Substitutions in a nanobody against an archaeal thymidylate kinase

The starting design is a nanobody (VHH) that sits with all of its CDR loops against the target, a probable thymidylate kinase from Archaea.

Target sequence: MLLVIEGPDKAGKSTQARMLNDTLTRMGYRCAMMSFPDYSTPIGKEIEAFLRGERDYPLQVKHMLLSANRWEKKDEVERLLASNDVVILNRYYQSNIVYGIANGLDMQWLEMLDRCLPKEDLVIVLHVTAEIALERARLNAMHRDMFESVELLKRVSLLYLELAGRYGWVVVDGGRGVEEVHRDVLSITLKHIQDKA

Starting nanobody: QVQLVESGGGLVQAGGSLRLSCAASGFEDFFYFTHWYRQAPGKEREWVAAISSENGSTHYADSVKGRFTISRDNAKNTVYLQMNSLKPEDTAVYYCNVRVILGLLFAKDYWGQGTQVTVSS

Co-folded model of the target and the binder:
Amino acid sequence: MLLVIEGPDKAGKSTQARMLNDTLTRMGYRCAMMSFPDYSTPIGKEIEAFLRGERDYPLQVKHMLLSANRWEKKDEVERLLASNDVVILNRYYQSNIVYGIANGLDMQWLEMLDRCLPKEDLVIVLHVTAEIALERARLNAMHRDMFESVELLKRVSLLYLELAGRYGWVVVDGGRGVEEVHRDVLSITLKHIQDKA
Amino acid sequence: QVQLVESGGGLVQAGGSLRLSCAASGFEDFFYFTHWYRQAPGKEREWVAAISSENGSTHYADSVKGRFTISRDNAKNTVYLQMNSLKPEDTAVYYCNVRVILGLLFAKDYWGQGTQVTVSS
């Protein structure tokens, strides 16, 4: 089973992925985790370079590099699926679609970039409001900078909700306590494991 | 609250050493890069060094390679710039910058107020 955890940065994706992996493992499932982007590869290092501000690429090139980073790991995802009951991805191609649309790129073009990668069985979107995300981050350098960060987080959060409705992604309220969120993520995952069996 | 506080600047003789510190709070759960920049009087701000929060990778400008070392103490949320073999041309105000990755592709820069480094001949 291929499970994707998606959401804005401060939604708790990494924490929830780790907790789910640990709980499923204690329940006797074979589990593996991966994250995208994978910065350890040659393509990943190029992504890190443009994020660091060392390089400046056209927007389409940035999204192509992000897609290429997923494609170079296709065989590893397939290997993990062959040897595990659950493979958890912290972000997948859904991130590229959300952020690409937020940047004004065409949806069909974004969808094509990742076509024929391993198909996920479940996408869970951890939803947080921009206010909760900023509170968790405590980003307060300048009022002007704060407003820009709020607008970005609002736009991405709303797009995650809109696209969840379009693609059938499951939305979980990530603004709650870590254990409450984990219980819902676990319950949804266990239901899908059972339905697949 | 997000705060960037530089320290460790001062007056030093050529060939000497200084260690700059950048204490940064509020970034703990983000992917970010910490940079050092410097600006000499009458010159544009120039990049000096960088360290990644994700994997600890380091990068240096050619003018400082082999003399400067950037490092991070995760327990203190502090980044250091160890400056050895200082030259008069290293005289500048040194700025800490945190470049936070918000989302997959968006970046936001936060700047400290700077600390003066003066290298006398």

Residues are numbered sequentially along each chain, not by an antibody scheme. In CDR1, Phe30 rests against target Lys10, Ala137 and Leu139, and Phe33 against target Glu48, Leu51 and Arg52. In CDR2, Asn55 and Ser57 hydrogen-bond to target Glu48. CDR3 places Leu104 and Leu105 around target Leu66, while its Gly103 backbone hydrogen-bonds to target Asp9.

Every structure and outcome here comes from computer prediction, with no laboratory measurement behind it. Substitutions always refer to the nanobody, and each variant is built on and compared with the running best, initially the starting design.

1. What follows from p.Leu102Pro, p.Phe106Tyr, p.Asp109Tyr and p.Tyr110Arg, all in CDR3? They are predicted to impair binding severely, and the variant has no reliable pose. In the starting design, Leu102 and Phe106 both touch target Leu152, whereas positions 109 and 110 contribute little contact. Proline restricts the backbone and may distort the loop, but no single substitution can be blamed.

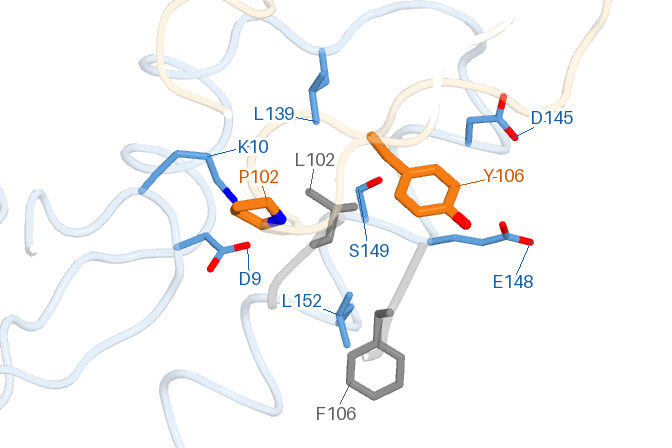
The p.Phe106Tyr and p.Leu102Pro substitutions, overlaid on the earlier pose near target Ser149 and Leu152, with old side chains gray, new ones orange and target residues blue. Here and below, any dashes link polar atoms that lie close in one sampled model; the text follows the consensus of the predictions, so the two can differ.

2. How does the design respond to p.Gly26Phe, p.Phe33Trp and p.Leu102His? Computed binding goes down sharply. Phe26 reaches target His143, and His102 adds a hydrogen bond to target Ser149. However, Trp33 lacks the old contact with target Leu51, as does the unchanged Phe31, and Asn55 and Ser57 lose their bonds to target Glu48. The gains apparently cannot offset the disruption of this patch.

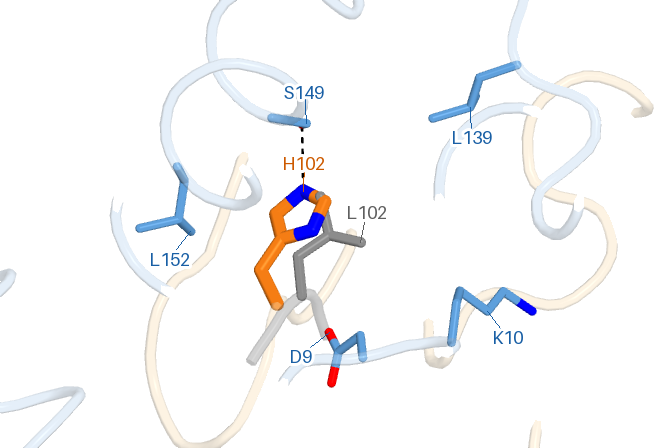
The p.Leu102His substitution beside target Ser149 and Leu152.

3. What is the effect of p.Phe33Ile, p.Asn55Arg, p.Leu102Lys and p.Lys108Asp? The predicted effect is strongly negative, with no trustworthy placement of the nanobody. Lys108 forms salt bridges with target Asp145 and Glu148 in the running best, so aspartate there could turn attraction into repulsion. Losing the ring at 33 or putting a charge beside target Leu152 could also contribute.

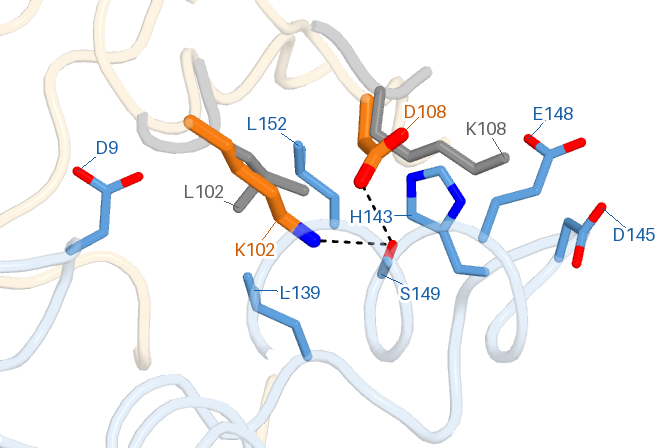
The p.Leu102Lys and p.Lys108Asp substitutions near target Asp145, Glu148, Ser149 and Leu152.

4. What do p.Asn55Thr and p.Leu102Ile do together? They are predicted to improve binding, and this variant becomes the running best. Thr55 preserves the hydrogen bond to target Glu48 and adds contact with target Tyr39, plausibly because threonine offers both a hydroxyl and a methyl group. Ile102 trades target Ser149 and Leu152 for Leu153. Nanobody Ser52 also gains a bond to target Glu48, although Lys108 loses its salt bridge to target Glu148. Either substitution could account for the gain.

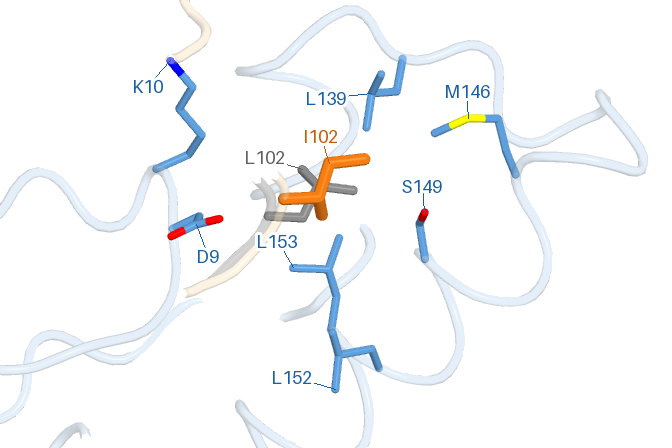
The p.Leu102Ile substitution among target Ser149, Leu152 and Leu153.

5. How does a variant with p.Phe30Val, p.Phe33Met, p.Ile102Gln and p.Leu104Val fare? Computed binding falls steeply, and its position on the target is uncertain. Valine may be too short to reach target Ala137 and Leu139 from position 30, or target Pro37, Leu66 and Tyr99 from position 104. The variant also removes the ring at 33 and puts a polar group where Ile102 meets target Leu153.

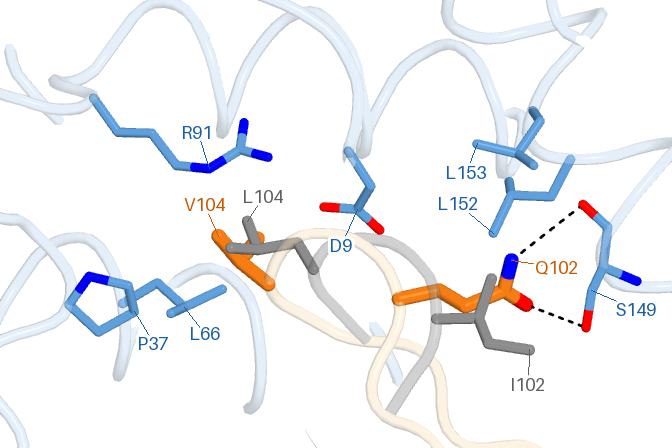
The p.Leu104Val and p.Ile102Gln substitutions near target Pro37, Leu66 and Leu153.

6. What happens with p.Phe33Trp, p.Phe106Leu and p.Lys108Asn? The predicted effect is large and negative, and no dependable pose emerges. Tryptophan may crowd the site that Phe33 occupies against target Glu48, Leu51 and Arg52. Leucine offers less surface to target Ser149 and Leu152, and asparagine cannot keep the salt bridge to target Asp145. Their separate effects are unknown.

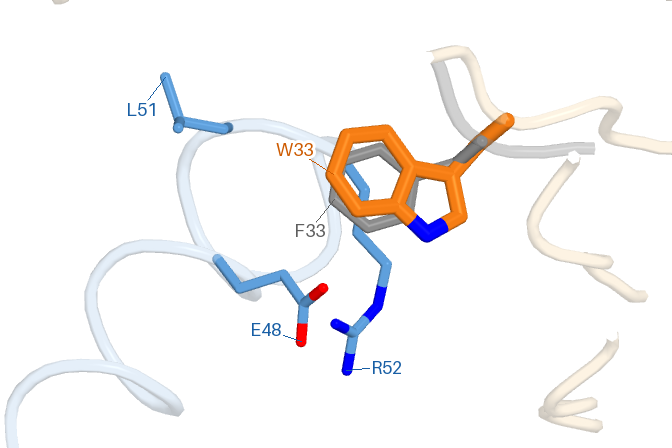
The p.Phe33Trp substitution beside target Glu48, Leu51 and Arg52.

7. Where do p.Phe31Met, p.Ser57Tyr, p.Arg99Met and p.Ile102Val lead? They are predicted to impair binding greatly, and the nanobody shifts on the target. Met99 loses arginine's hydrogen bond to the backbone of target Leu51, and His35 loses its bond to the backbone of target Arg52. Phe33 leaves both target residues. Met31 keeps only target Tyr39, Tyr57 moves from target Glu48 to Ser40 and Lys45, and Val102 merely grazes target Asp9. The lost backbone bonds may be what holds the original orientation.

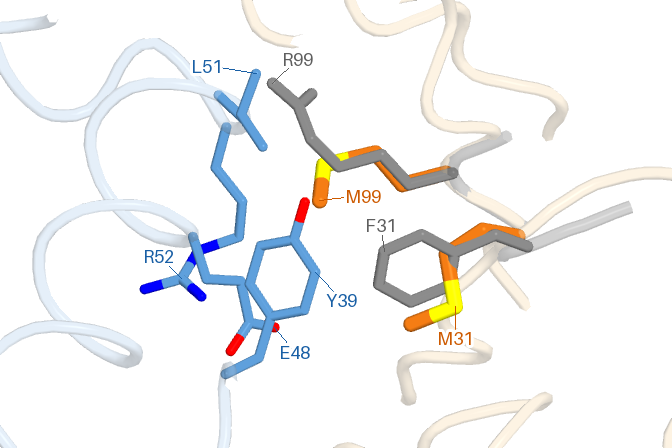
The p.Arg99Met and p.Phe31Met substitutions near target Tyr39, Leu51 and Arg52, with the old nanobody overlaid on the new pose.

8. What comes of p.Phe31Leu, p.Ser57Asp, p.Gly103Ala and p.Phe106Asn? Computed binding goes up, and all are carried into the new running best. Ala103 retains the backbone bond to target Asp9 while its methyl group meets target Tyr99 and Leu152. Asp57 exchanges a hydrogen bond to target Glu48 for a salt bridge with target Lys45, though it remains near the like charge of Glu48. Leu31 keeps only target Tyr39, Asn106 keeps only target Leu152, and Lys108 loses its salt bridge to target Asp145. The new contacts at 57 and 103 plausibly outweigh these losses.

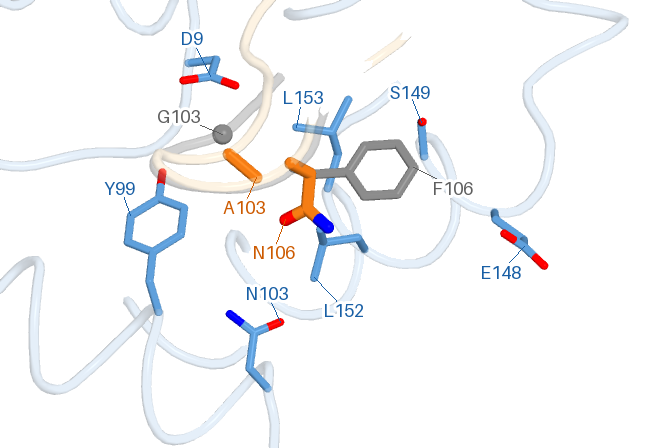
The p.Gly103Ala and p.Phe106Asn substitutions near target Asp9, Tyr99 and Leu152.

9. What results from p.Phe30Leu, p.Phe33His, p.Leu104Trp and p.Leu105His? Predicted binding is much weaker, and the complex cannot be modelled with confidence. Tryptophan may overfill the space among target Pro37, Leu66 and Tyr99. Histidine brings polarity to the sites of Phe33 and Leu105, the latter bordered by target Phe50, Lys62, His63 and Leu66. With Phe30 changed too, the cause remains open.

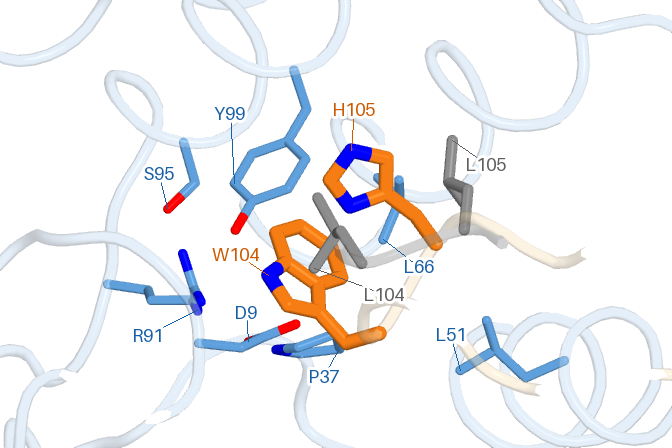
The p.Leu104Trp and p.Leu105His substitutions near target Pro37, Leu66 and Tyr99.

10. How do p.His59Gln, p.Leu105Ser and p.Ala107Gly affect the design? Their predicted effect is heavily negative, leaving the pose unresolved. In the running best, nanobody His59 both lies against and hydrogen-bonds to target Arg52, which glutamine may not reproduce. Serine removes most of Leu105's nonpolar surface. Ala107 only brushes target Leu51, but glycine could loosen the loop.

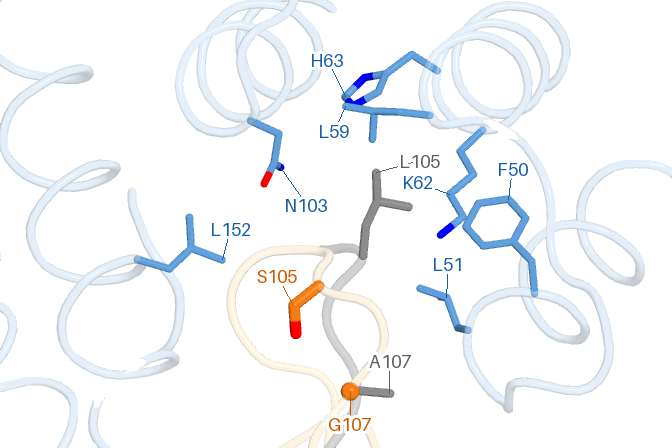
The p.Leu105Ser and p.Ala107Gly substitutions near target Phe50, Leu51, Lys62 and His63.

11. What if p.Leu31Phe, p.Thr55Asn, p.Asp57Ser and p.Asn106Phe restore the starting residues at those positions? Computed binding goes down. Phe31 regains target Leu51, Phe106 regains target Ser149, and Ser57 again bonds to target Glu48. But the salt bridge to target Lys45 disappears, and Asn55 lacks threonine's hold on target Tyr39 and Glu48. Nanobody Ser52 loses its Glu48 bond, and Asp29 its salt bridge to target Lys10. Because Ile102 and Ala103 remain, the reverted positions matter as a group, perhaps chiefly through CDR2.

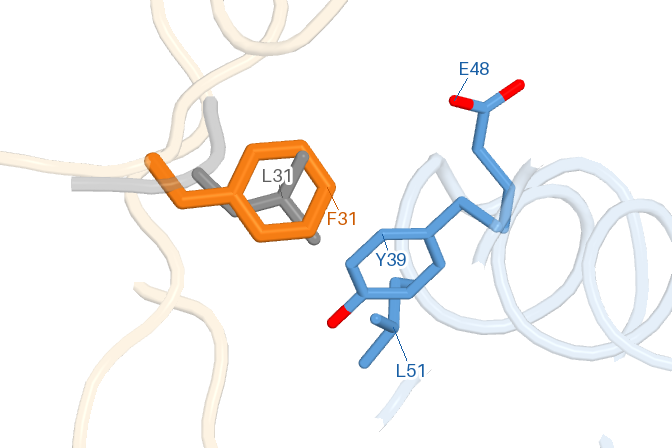
The p.Leu31Phe substitution near target Tyr39, Glu48 and Leu51.

12. What does pairing p.Thr55Arg with p.Ile101Trp do? It is predicted to impair binding substantially, and no credible pose is found. Arginine might seem suited to target Glu48, but it is far longer than the threonine fitted between that residue and target Tyr39. Tryptophan may likewise be too bulky where Ile101 touches target Leu51.

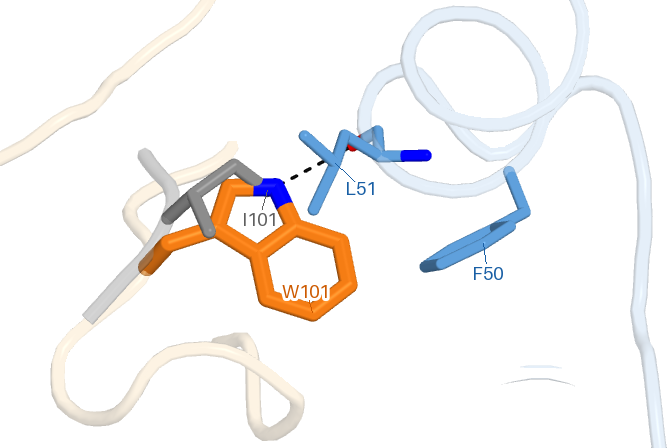
The p.Ile101Trp substitution beside target Phe50 and Leu51.

13. What is the outcome of p.Asp29Tyr, p.Ala103Gln and p.Leu105Asn? Computed binding drops a long way. Tyr29 touches target Lys10 and Ala137 but gives up the salt bridge. Gln103 hydrogen-bonds to target Asn103 but loses the backbone bond to target Asp9. Asn105 touches target Leu59 and bonds to target Lys62, abandoning Phe50, His63 and Leu66. The new hydrogen bonds seem a poor exchange for the lost anchors and nonpolar contact.

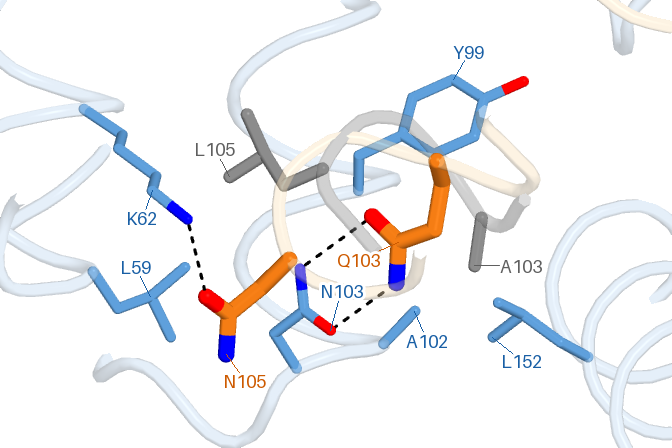
The p.Leu105Asn and p.Ala103Gln substitutions near target Leu59, Lys62, Tyr99 and Asn103, with the old nanobody overlaid on the new pose.

14. How does the design do with p.Tyr32His, p.Leu105Ile and p.Lys108Ile? The predicted effect is positive, making this the running best. Lys108 has only a glancing contact with target Asp145 by now, whereas Ile108 nestles against target His143, Asp145 and Met146, a plausible source of the gain. Ile105 keeps target Phe50 and exchanges Lys62, His63 and Leu66 for Leu51. Neither residue at 32 makes steady contact, so contacts cannot explain any part it plays.

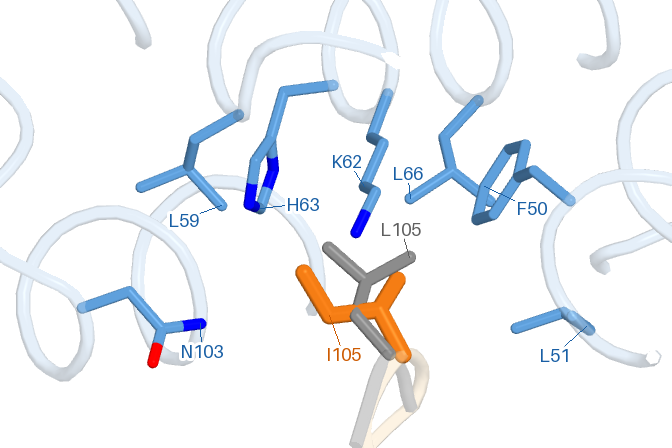
The p.Leu105Ile substitution near target Phe50, Leu51, Lys62, His63 and Leu66.

15. What changes with p.Phe30Leu and p.Phe33Trp? They are predicted to impair binding, so the running best stands. Both new residues touch the same target residues as before, so their own contacts do not explain the result. Elsewhere, nanobody Asp29 swaps its salt bridge to target Lys10 for a backbone hydrogen bond, Ser52 loses target Glu48, and Glu54 loses target Tyr39. Altered side-chain size may disturb these neighbors.

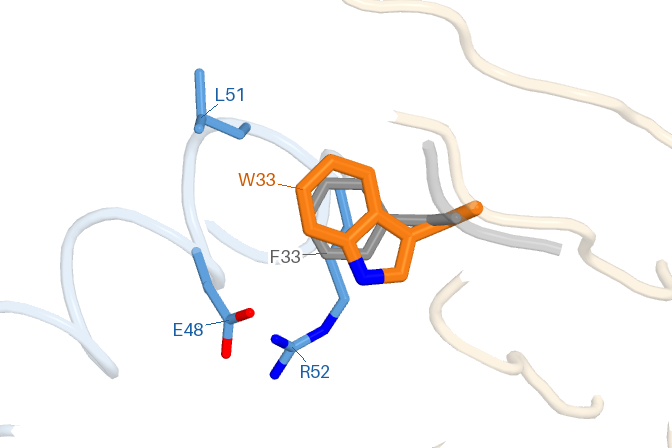
The p.Phe33Trp substitution with target Glu48, Leu51 and Arg52.

The best design overall is variant 14, which also carries the substitutions of variants 4 and 8. Its modelled interface is confident, and its predicted binding is far better than that of the starting design.

Final nanobody: QVQLVESGGGLVQAGGSLRLSCAASGFEDFLHFTHWYRQAPGKEREWVAAISSETGDTHYADSVKGRFTISRDNAKNTVYLQMNSLKPEDTAVYYCNVRVIIALINAIDYWGQGTQVTVSS

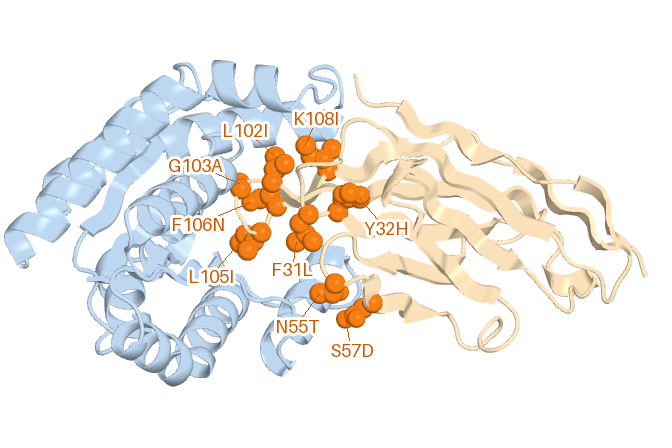
The whole final complex, with the target pale blue, the nanobody pale orange and side chains that differ from the start as orange spheres.

Since substitutions always come in groups, the preferences at single positions are inferences. Around target Leu51 and Arg52, the predictions favor keeping nanobody Phe33 and Ile101 for shape, and His35, His59 and Arg99 for hydrogen bonds. They favor small hydroxyl side chains at nanobody positions 52 and 55 for target Glu48, and aspartate at 57 for target Lys45. Near target Lys10, they favor nanobody Asp29 and Phe30.

In CDR3, the predictions favor compact nonpolar residues: Ile102, Ala103 with its backbone bond to target Asp9, Leu104 against target Pro37, Leu66 and Tyr99, Ile105 against target Phe50 and Leu51, and Ile108 against target His143 and Met146. Nanobody positions 31 and 106 can do without aromatic rings. The changes to avoid, as far as these predictions go, are replacing Phe33, adding bulk at 55, 101, 103 or 104, and putting polar side chains at 102 or 105, even when they offer a new hydrogen bond.